Biochemist: How does a small helical protein grip a site crowded with arginines and lysines, yet broken up by acidic and oily side chains? The target is a DUF2271 domain-containing protein from Gammaproteobacteria: MRKPLFTLALLLGLGSQSLSAAQADIVLTIPEVTSAQYYRPYVAVWVEDAQQQPVKLIALWRKEPDWLKDIRRFWRKIGRSDTALVDAMTGATRTPGQYRLSWDGTNDQGQALAPGAYTLYVEASREQGGRSLQKIDFQLKGQPQQHNAAAAEELGPLTLTLK

The starting minibinder has 84 residues: QEQEEEDEEEEYYLRRRIRQSRKAMAKYRKQIPQKKRQIAAARSAAARKDLEEDLEELQENLADDIADLPYLRRRLRRVLRRMQ

Structure prediction before any mutation:
């Protein structure tokens, strides 16, 4: 009889899961491409504020650093000026498929972003292939949302879900 | 010997970068007037704003290639001189 109450106390640790406030899920797709020489795309995922200033680099998938310039907006906004962030966030390129990324609504310094207008960017470039830039405008306001961006040449459909 | 291999790899890299930069510039030069026509035909303020952001992106990409290409060519000349 009293065990349900102490079990609810154990659920107190789950109540600390207010961690999921401002939680975002990003689902991006790297499509299959038929090519004589297939190279995996370099992909960058980041957030900009209403003044188009970068606030969070979420993922960077690359092989050779000298090819980062081909993800053009990423390079202009982040890559050429913040070498330490690039090195810290660099991961391997991915095969075709669907990928889920998480973002907790913080900037690159771990600080919660203020409510307001933001833009999610996903950019991909493939050697001897194309380049795609997807963007999703959204409001960071503490309410559930879902947004989509259409497929492009080098990127399949993109979904942003704010919880 | 190790230097010669590094120079050959750098030459190959730089020639590819230069070729890709010129190809991208040609593409952007075609796309910019197309985007300007889309902006002129836009029917709403929201659509026009989105298209203007696309145009700015194309123009900035072209400007980056224009600014970077001389540095790539200078690096290539330096490598070729070392290989003589």
């Amino acid at each position: 009889m009293r065990k349900p109450l102490f079990t609810l106390a154990l659920l107190l640790g789950l109540g600390s899961q207010s961690l999921s406030a401002a939680q975002a899920d990003i689902v991006l797709t790297i499509p299959e491409v038929t090519s004589a020489q297939y190279y995996r795309p370099y992909v960058a995922v980041w957030v900009e504020d209403a003044q188009q200033q970068p606030v969070k680099l979420i993922a960077l998938w690359r092989k050779e650093p000298d090819w980062l310039k081909d993800i053009r907006r990423f390079w202009r906004k982040i890559g050429r000026s913040d070498t330490a962030l690039v090195d810290a966030m660099t991961g391997a390129t991915r095969t075709p498929g669907q990928y889920r990324l998480s973002w907790d609504g913080t900037n690159d310094q771990g600080q919660a972003l203020a409510p307001g207008a933001y833009t999610l960017y996903v950019e991909a470039s493939r050697e001897q292939g194309g380049r795609s830039l997807q963007k999703i405008d959204f409001q960071l306001k503490g309410q559930p949302q879902q947004h989509n961006a259409a497929a492009a040449e080098e990127l399949g459909p993109l979904t942003l879900t704010l919880k | 010997q190790e230097q010669e291999e590094e120079d050959e790899e750098e030459e190959y890299y730089l020639r590819r970068r230069i070729r890709q930069s010129r190809k991208a510039m040609a593409k952007y030069r075609k796309q910019i007037p197309q985007k300007k026509r889309q902006i002129a035909a836009a029917r709403s303020a929201a659509a026009r704003k989105d298209l203007e952001e696309d145009l700015e992106e194309l123009q900035e990409n072209l400007a980056d290639d224009i600014a970077d290409l001389p540095y790539l060519r200078r690096r290539l000349r330096r490598v070729l001189r070392r290989m003589q």

Structural biologist: Its first helix lies against the target's Trp67, while its second presents carboxylates to the target's Arg72, Arg73, Arg76 and Arg131. All structures and outcomes here are computed predictions, untested by experiment.

Biochemist: Call the best design so far the template. Could Y13F with D50K give the binder a tighter hold?

Structural biologist: No, a looser hold is predicted. In the template, Tyr13 rests on the target's Asp66 and Trp67, and Asp50 sits near the like-charged target Asp137. The variant drops a hydroxyl and reverses a charge, but cannot be placed reliably, so contacts cannot explain the loss.

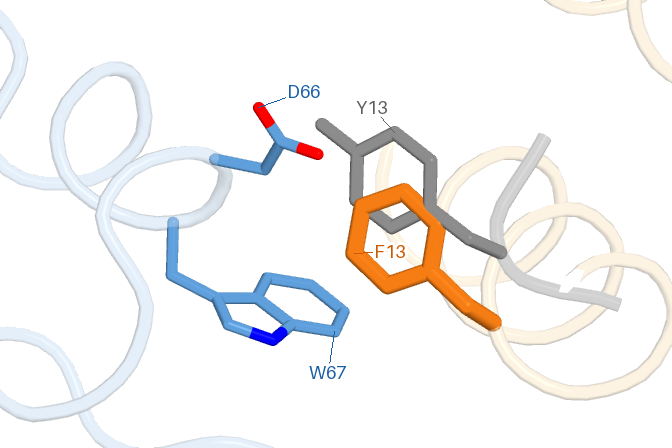
Y13F beside target Asp66 and Trp67, with the old side chain gray, the new one orange and target residues blue. Dashes in these pictures mark polar contacts in a single prediction; a bond that most other predictions lack is treated as absent in the text.

Biochemist: Does E60R with N61A hurt or help?

Structural biologist: It hurts predicted binding badly, leaving no trustworthy arrangement. Binder Glu60 pairs with target Arg76, while binder Asn61 hydrogen-bonds to that arginine and leans on target Arg72. The changes plausibly replace attraction with repulsion and remove the hydrogen bond.

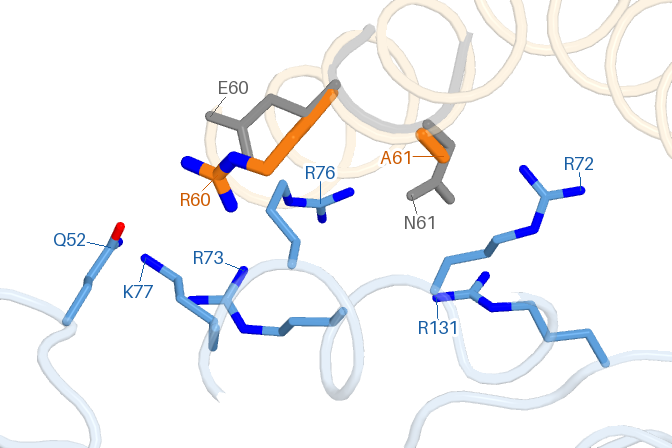
E60R and N61A, laid onto the earlier design's pose, near target Arg72, Arg73 and Arg76.

Biochemist: Would A24G with L72Y disrupt binding?

Structural biologist: No, it enhances modelled binding, and this variant becomes the template. Binder position 24 gives up a faint contact with target Arg72, and the binder's new Tyr72 grazes target Lys69, where leucine has no lasting partner. Elsewhere, binder Glu56 gains a hydrogen bond to target Gln52, while some first-helix packing goes. These small shifts don't clearly explain the gain.

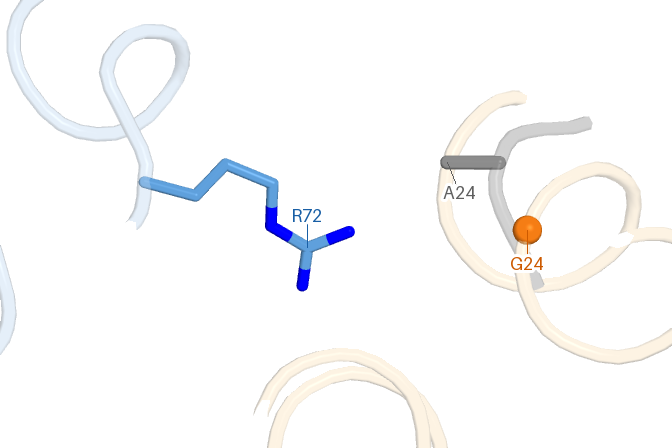
A24G near target Arg72.

Biochemist: Up, down or flat: how does Y12W with E53W affect binding?

Structural biologist: Up, by prediction, so both changes carry forward. Binder Tyr12 only skims target Glu127, whereas Trp12 settles against target Trp67. At binder position 53, glutamate pairs with target Lys135 but sits close to target Asp137. Tryptophan instead covers the target's Tyr121, Leu133 and Lys135 and hydrogen-bonds to that tyrosine. More buried surface and less repulsion probably help, though neither change is isolated.

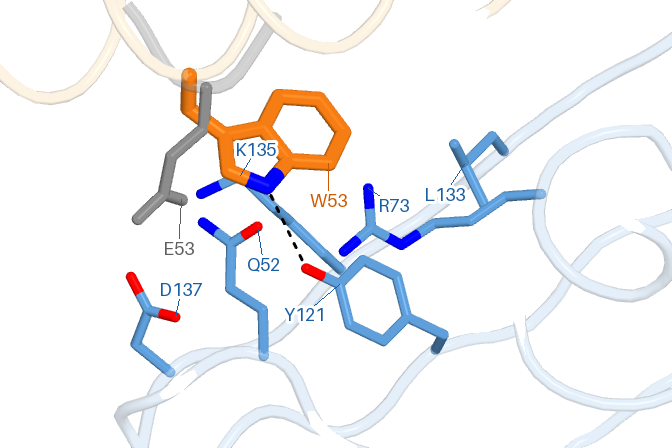
E53W among target Tyr121, Leu133, Lys135 and Asp137.

Biochemist: Claim: D65E with Y72F beats the template. Agree or disagree?

Structural biologist: Disagree; it is expected to bind far worse. Binder Asp65 forms a salt bridge with target Arg72, which the longer glutamate hardly meets. Binder Tyr72 by now hydrogen-bonds to target Lys69, and phenylalanine lacks the hydroxyl for that. The binder's Asp64 and Asp68 take up the arginine, apparently without compensating.

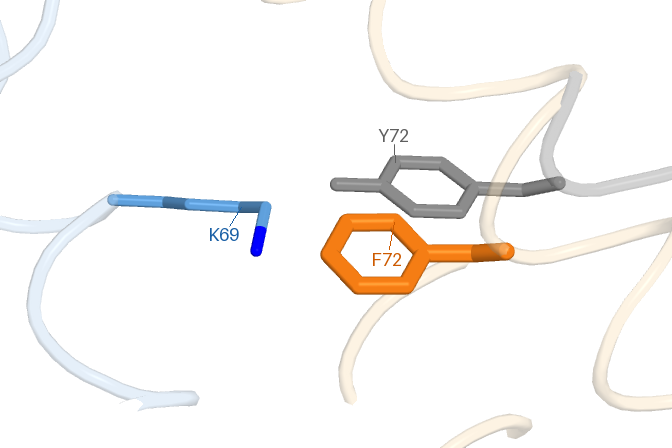
Y72F beside target Lys69.

Biochemist: Could R17M, Q20F and E60K tighten the hold?

Structural biologist: No, the computed hold is much looser. Binder Arg17 pairs with the target's Asp70, hydrogen-bonds to the backbone of its Asp66 and lies along its Trp67 and Lys69. Methionine keeps only glancing contacts, and binder Phe20 is as marginal as the glutamine it replaces. Binder Lys60 still rests on target Arg76, but brings positive charge beside it.

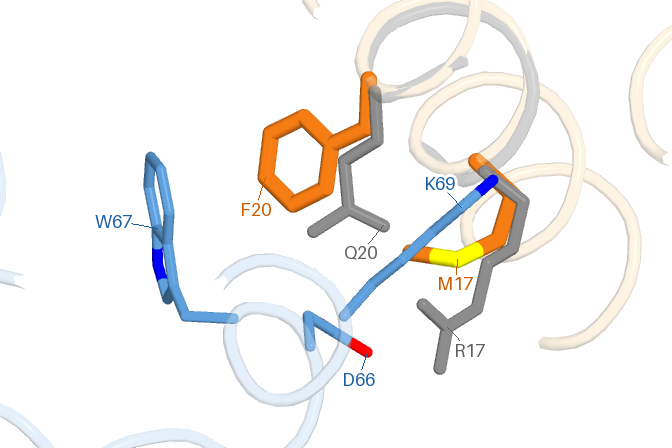
R17M and Q20F near target Asp66, Trp67 and Lys69, with the old binder laid onto the new pose.

Biochemist: Say whether R16K, R17K and D50E together hurt or help.

Structural biologist: They hurt, in the prediction. Both binder arginines lie against target Trp67, and neither lysine does, although Lys17 keeps the salt bridge to target Asp70. Binder Glu50 gains a bridge to target Lys135 but remains near target Asp137. I infer that arginine's flat guanidinium group offers something beyond charge.

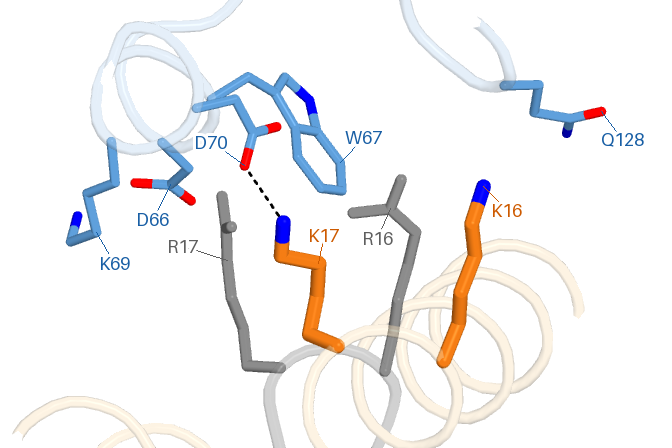
R16K and R17K near target Trp67, Asp70 and Gln128.

Biochemist: Would Y13N with E57N disrupt binding?

Structural biologist: Yes, modelled binding is severely disrupted. Binder Glu57 forms salt bridges with the target's Arg73, Arg76 and Arg131, while neutral asparagine only hydrogen-bonds to the first. Binder Asn13 still meets target Trp67 but loses tyrosine's hydrogen bond to the target's Asp66 backbone. Either loss could matter.

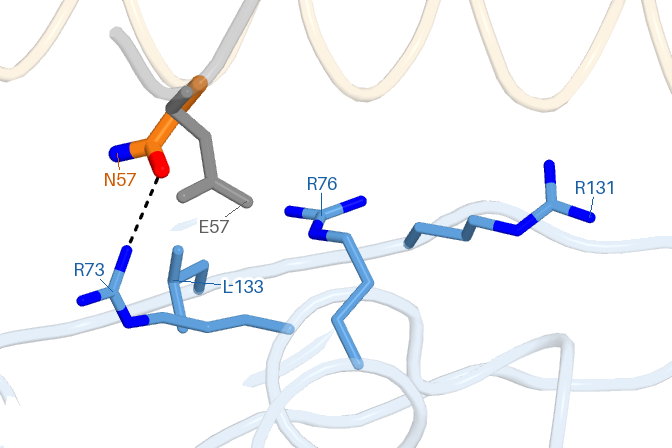
E57N among target Arg73, Arg76, Arg131 and Leu133.

Biochemist: Up, down or flat for Y13W with E57Q?

Structural biologist: Sharply down, as computed. Binder Trp13 retains the packing on target Asp66 and Trp67, without the backbone hydrogen bond. Binder Gln57 still reaches target Leu133 and hydrogen-bonds to target Arg73 and Arg76, but the salt bridges are gone. Preserving shape seems insufficient here.

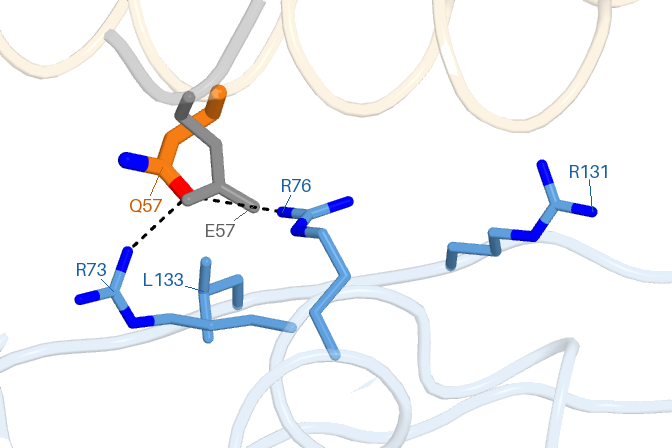
E57Q among target Arg73, Arg76, Arg131 and Leu133.

Biochemist: Claim: the variant with K23R, E57D and E60A is a better binder than the template. Agree?

Structural biologist: Agree, it is predicted to bind better, and it becomes the template. Binder Asp57 loses touch with target Arg73 and Leu133 but keeps salt bridges to target Arg76 and Arg131. Binder Ala60 sits against that same Arg76, which is all Glu60 does in the preceding template. Binder position 23 has no stable contact either way, while binder Arg16 gains a bridge to target Glu127. Shorter side chains may let the helix seat better, but no single change can take the credit.

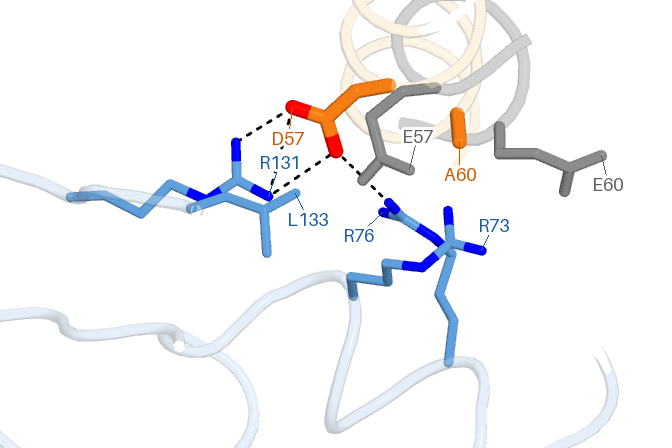
E57D and E60A near target Arg73, Arg76, Arg131 and Leu133.

Biochemist: Could W12M with Y13W give a tighter hold?

Structural biologist: No, a looser one is expected. Binder Met12 loses tryptophan's contact with target Trp67, and binder Trp13 again packs without bonding to the target's Asp66 backbone. The setback is milder than for Y13W with E57Q, which suggests the charge at 57 matters, although the templates differ.

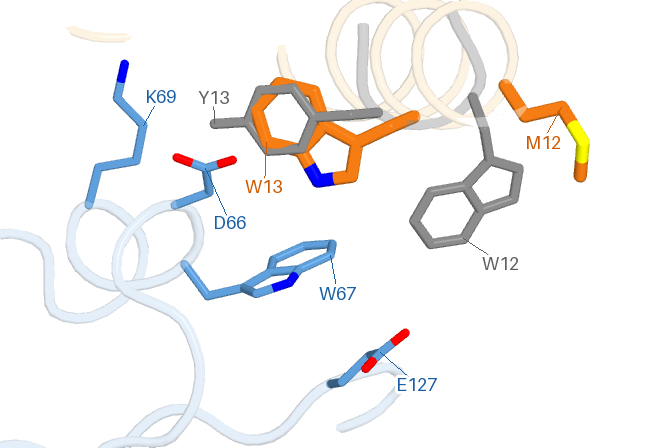
W12M and Y13W near target Asp66, Trp67 and Glu127.

Biochemist: Does R16Q with R17E hurt or help?

Structural biologist: It greatly hurts predicted binding. Binder Gln16 loses arginine's contacts with target Trp67 and Glu127. Binder Glu17 pairs with target Lys69 instead of Asp70. The binder's Trp12 and Tyr13 also come off target Trp67, so the arginines may steady this whole patch.

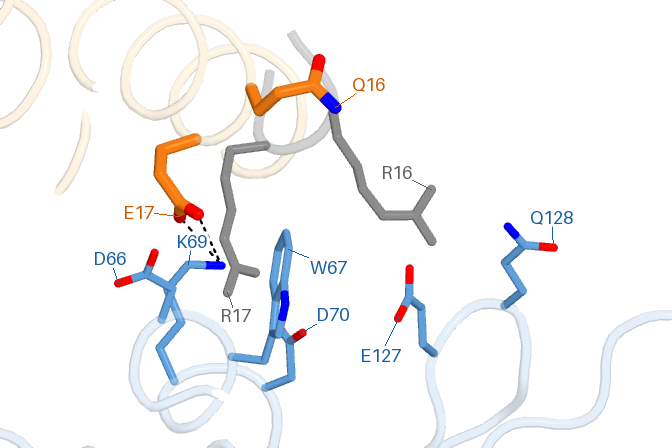
R16Q and R17E near target Trp67, Lys69, Asp70 and Glu127.

Biochemist: Would R17K with N61V disrupt binding?

Structural biologist: Yes, heavily in the model, and the variant's placement is uncertain. In the template, Asn61 hydrogen-bonds with target Arg72 and Arg76, and Arg17 spans the target's Asp66 to Asp70. Valine lacks an amide and suits helices poorly, while lysine lacks the guanidinium. Both are plausible causes.

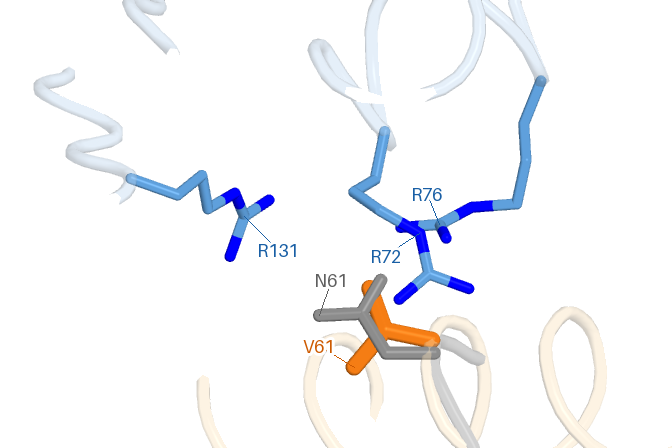
N61V, laid onto the earlier design's pose, near target Arg72, Arg76 and Arg131.

Biochemist: Up, down or flat for K49H with E56Q?

Structural biologist: Flat, by prediction, so the template stays. Either residue at binder position 49 just brushes target Asp137. Binder Gln56 turns a faint contact with target Gln52 into a hydrogen bond, which may gain little over bonding to water.

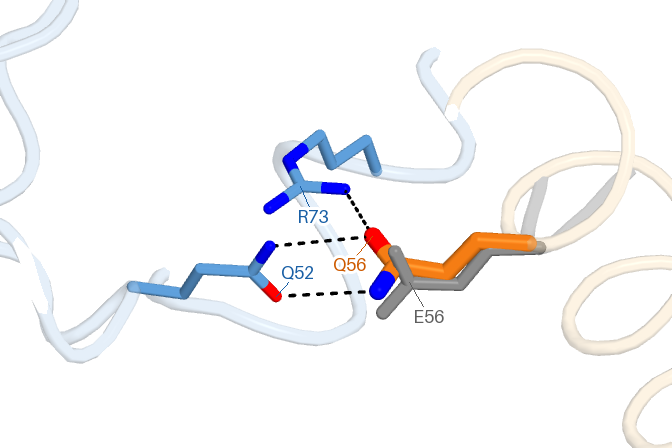
E56Q near target Gln52 and Arg73.

Biochemist: Claim: Y13H, R37A and D50S improve on the template. Agree or disagree?

Structural biologist: Disagree; computed binding is worse. Binder His13 scarcely reaches target Asp66, losing tyrosine's hydrogen bond and packing. Binder position 37 has no consistent partner before or after, and Ser50 gives up only a slight contact with target Lys135. That makes Y13H the likeliest cause, though it isn't isolated.

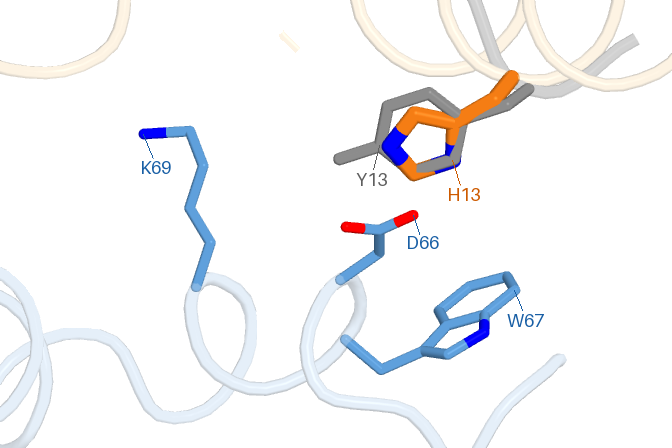
Y13H near target Asp66, Trp67 and Lys69.

Biochemist: Which design is best overall?

Structural biologist: The one carrying Y12W, K23R, A24G, E53W, E57D, E60A and L72Y. It has a confidently modelled interface and is predicted to bind far better than the start: QEQEEEDEEEEWYLRRRIRQSRRGMAKYRKQIPQKKRQIAAARSAAARKDLEWDLEDLQANLADDIADLPYYRRRLRRVLRRMQ

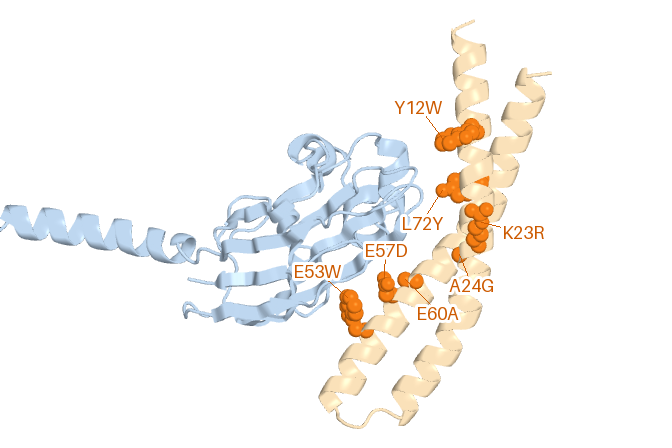
The whole final complex, with the target pale blue, the binder pale orange and side chains that differ from the start as orange spheres.

Biochemist: So what does this target want from a binder?

Structural biologist: The changes come in groups, so individual preferences are inferred. On the binder's first helix, the predictions favor Trp12, Tyr13, Arg16 and Arg17 gathered around target Trp67. The tyrosine also bonds to the target's backbone, and the arginines pair with its Glu127 and Asp70.

On the second helix, they favor tryptophan at 53 over target Tyr121 and Leu133. Facing the target's arginines, they favor short carboxylates at 57, 64 and 65 and asparagine at 61, with alanine sufficient at 60. Tyrosine at 72 offers a hydroxyl to target Lys69. They disfavor positive charge at binder position 60, neutral amides at 57, nonpolar residues at 61, and replacing Tyr13, Arg16 or Arg17, even with close chemical relatives.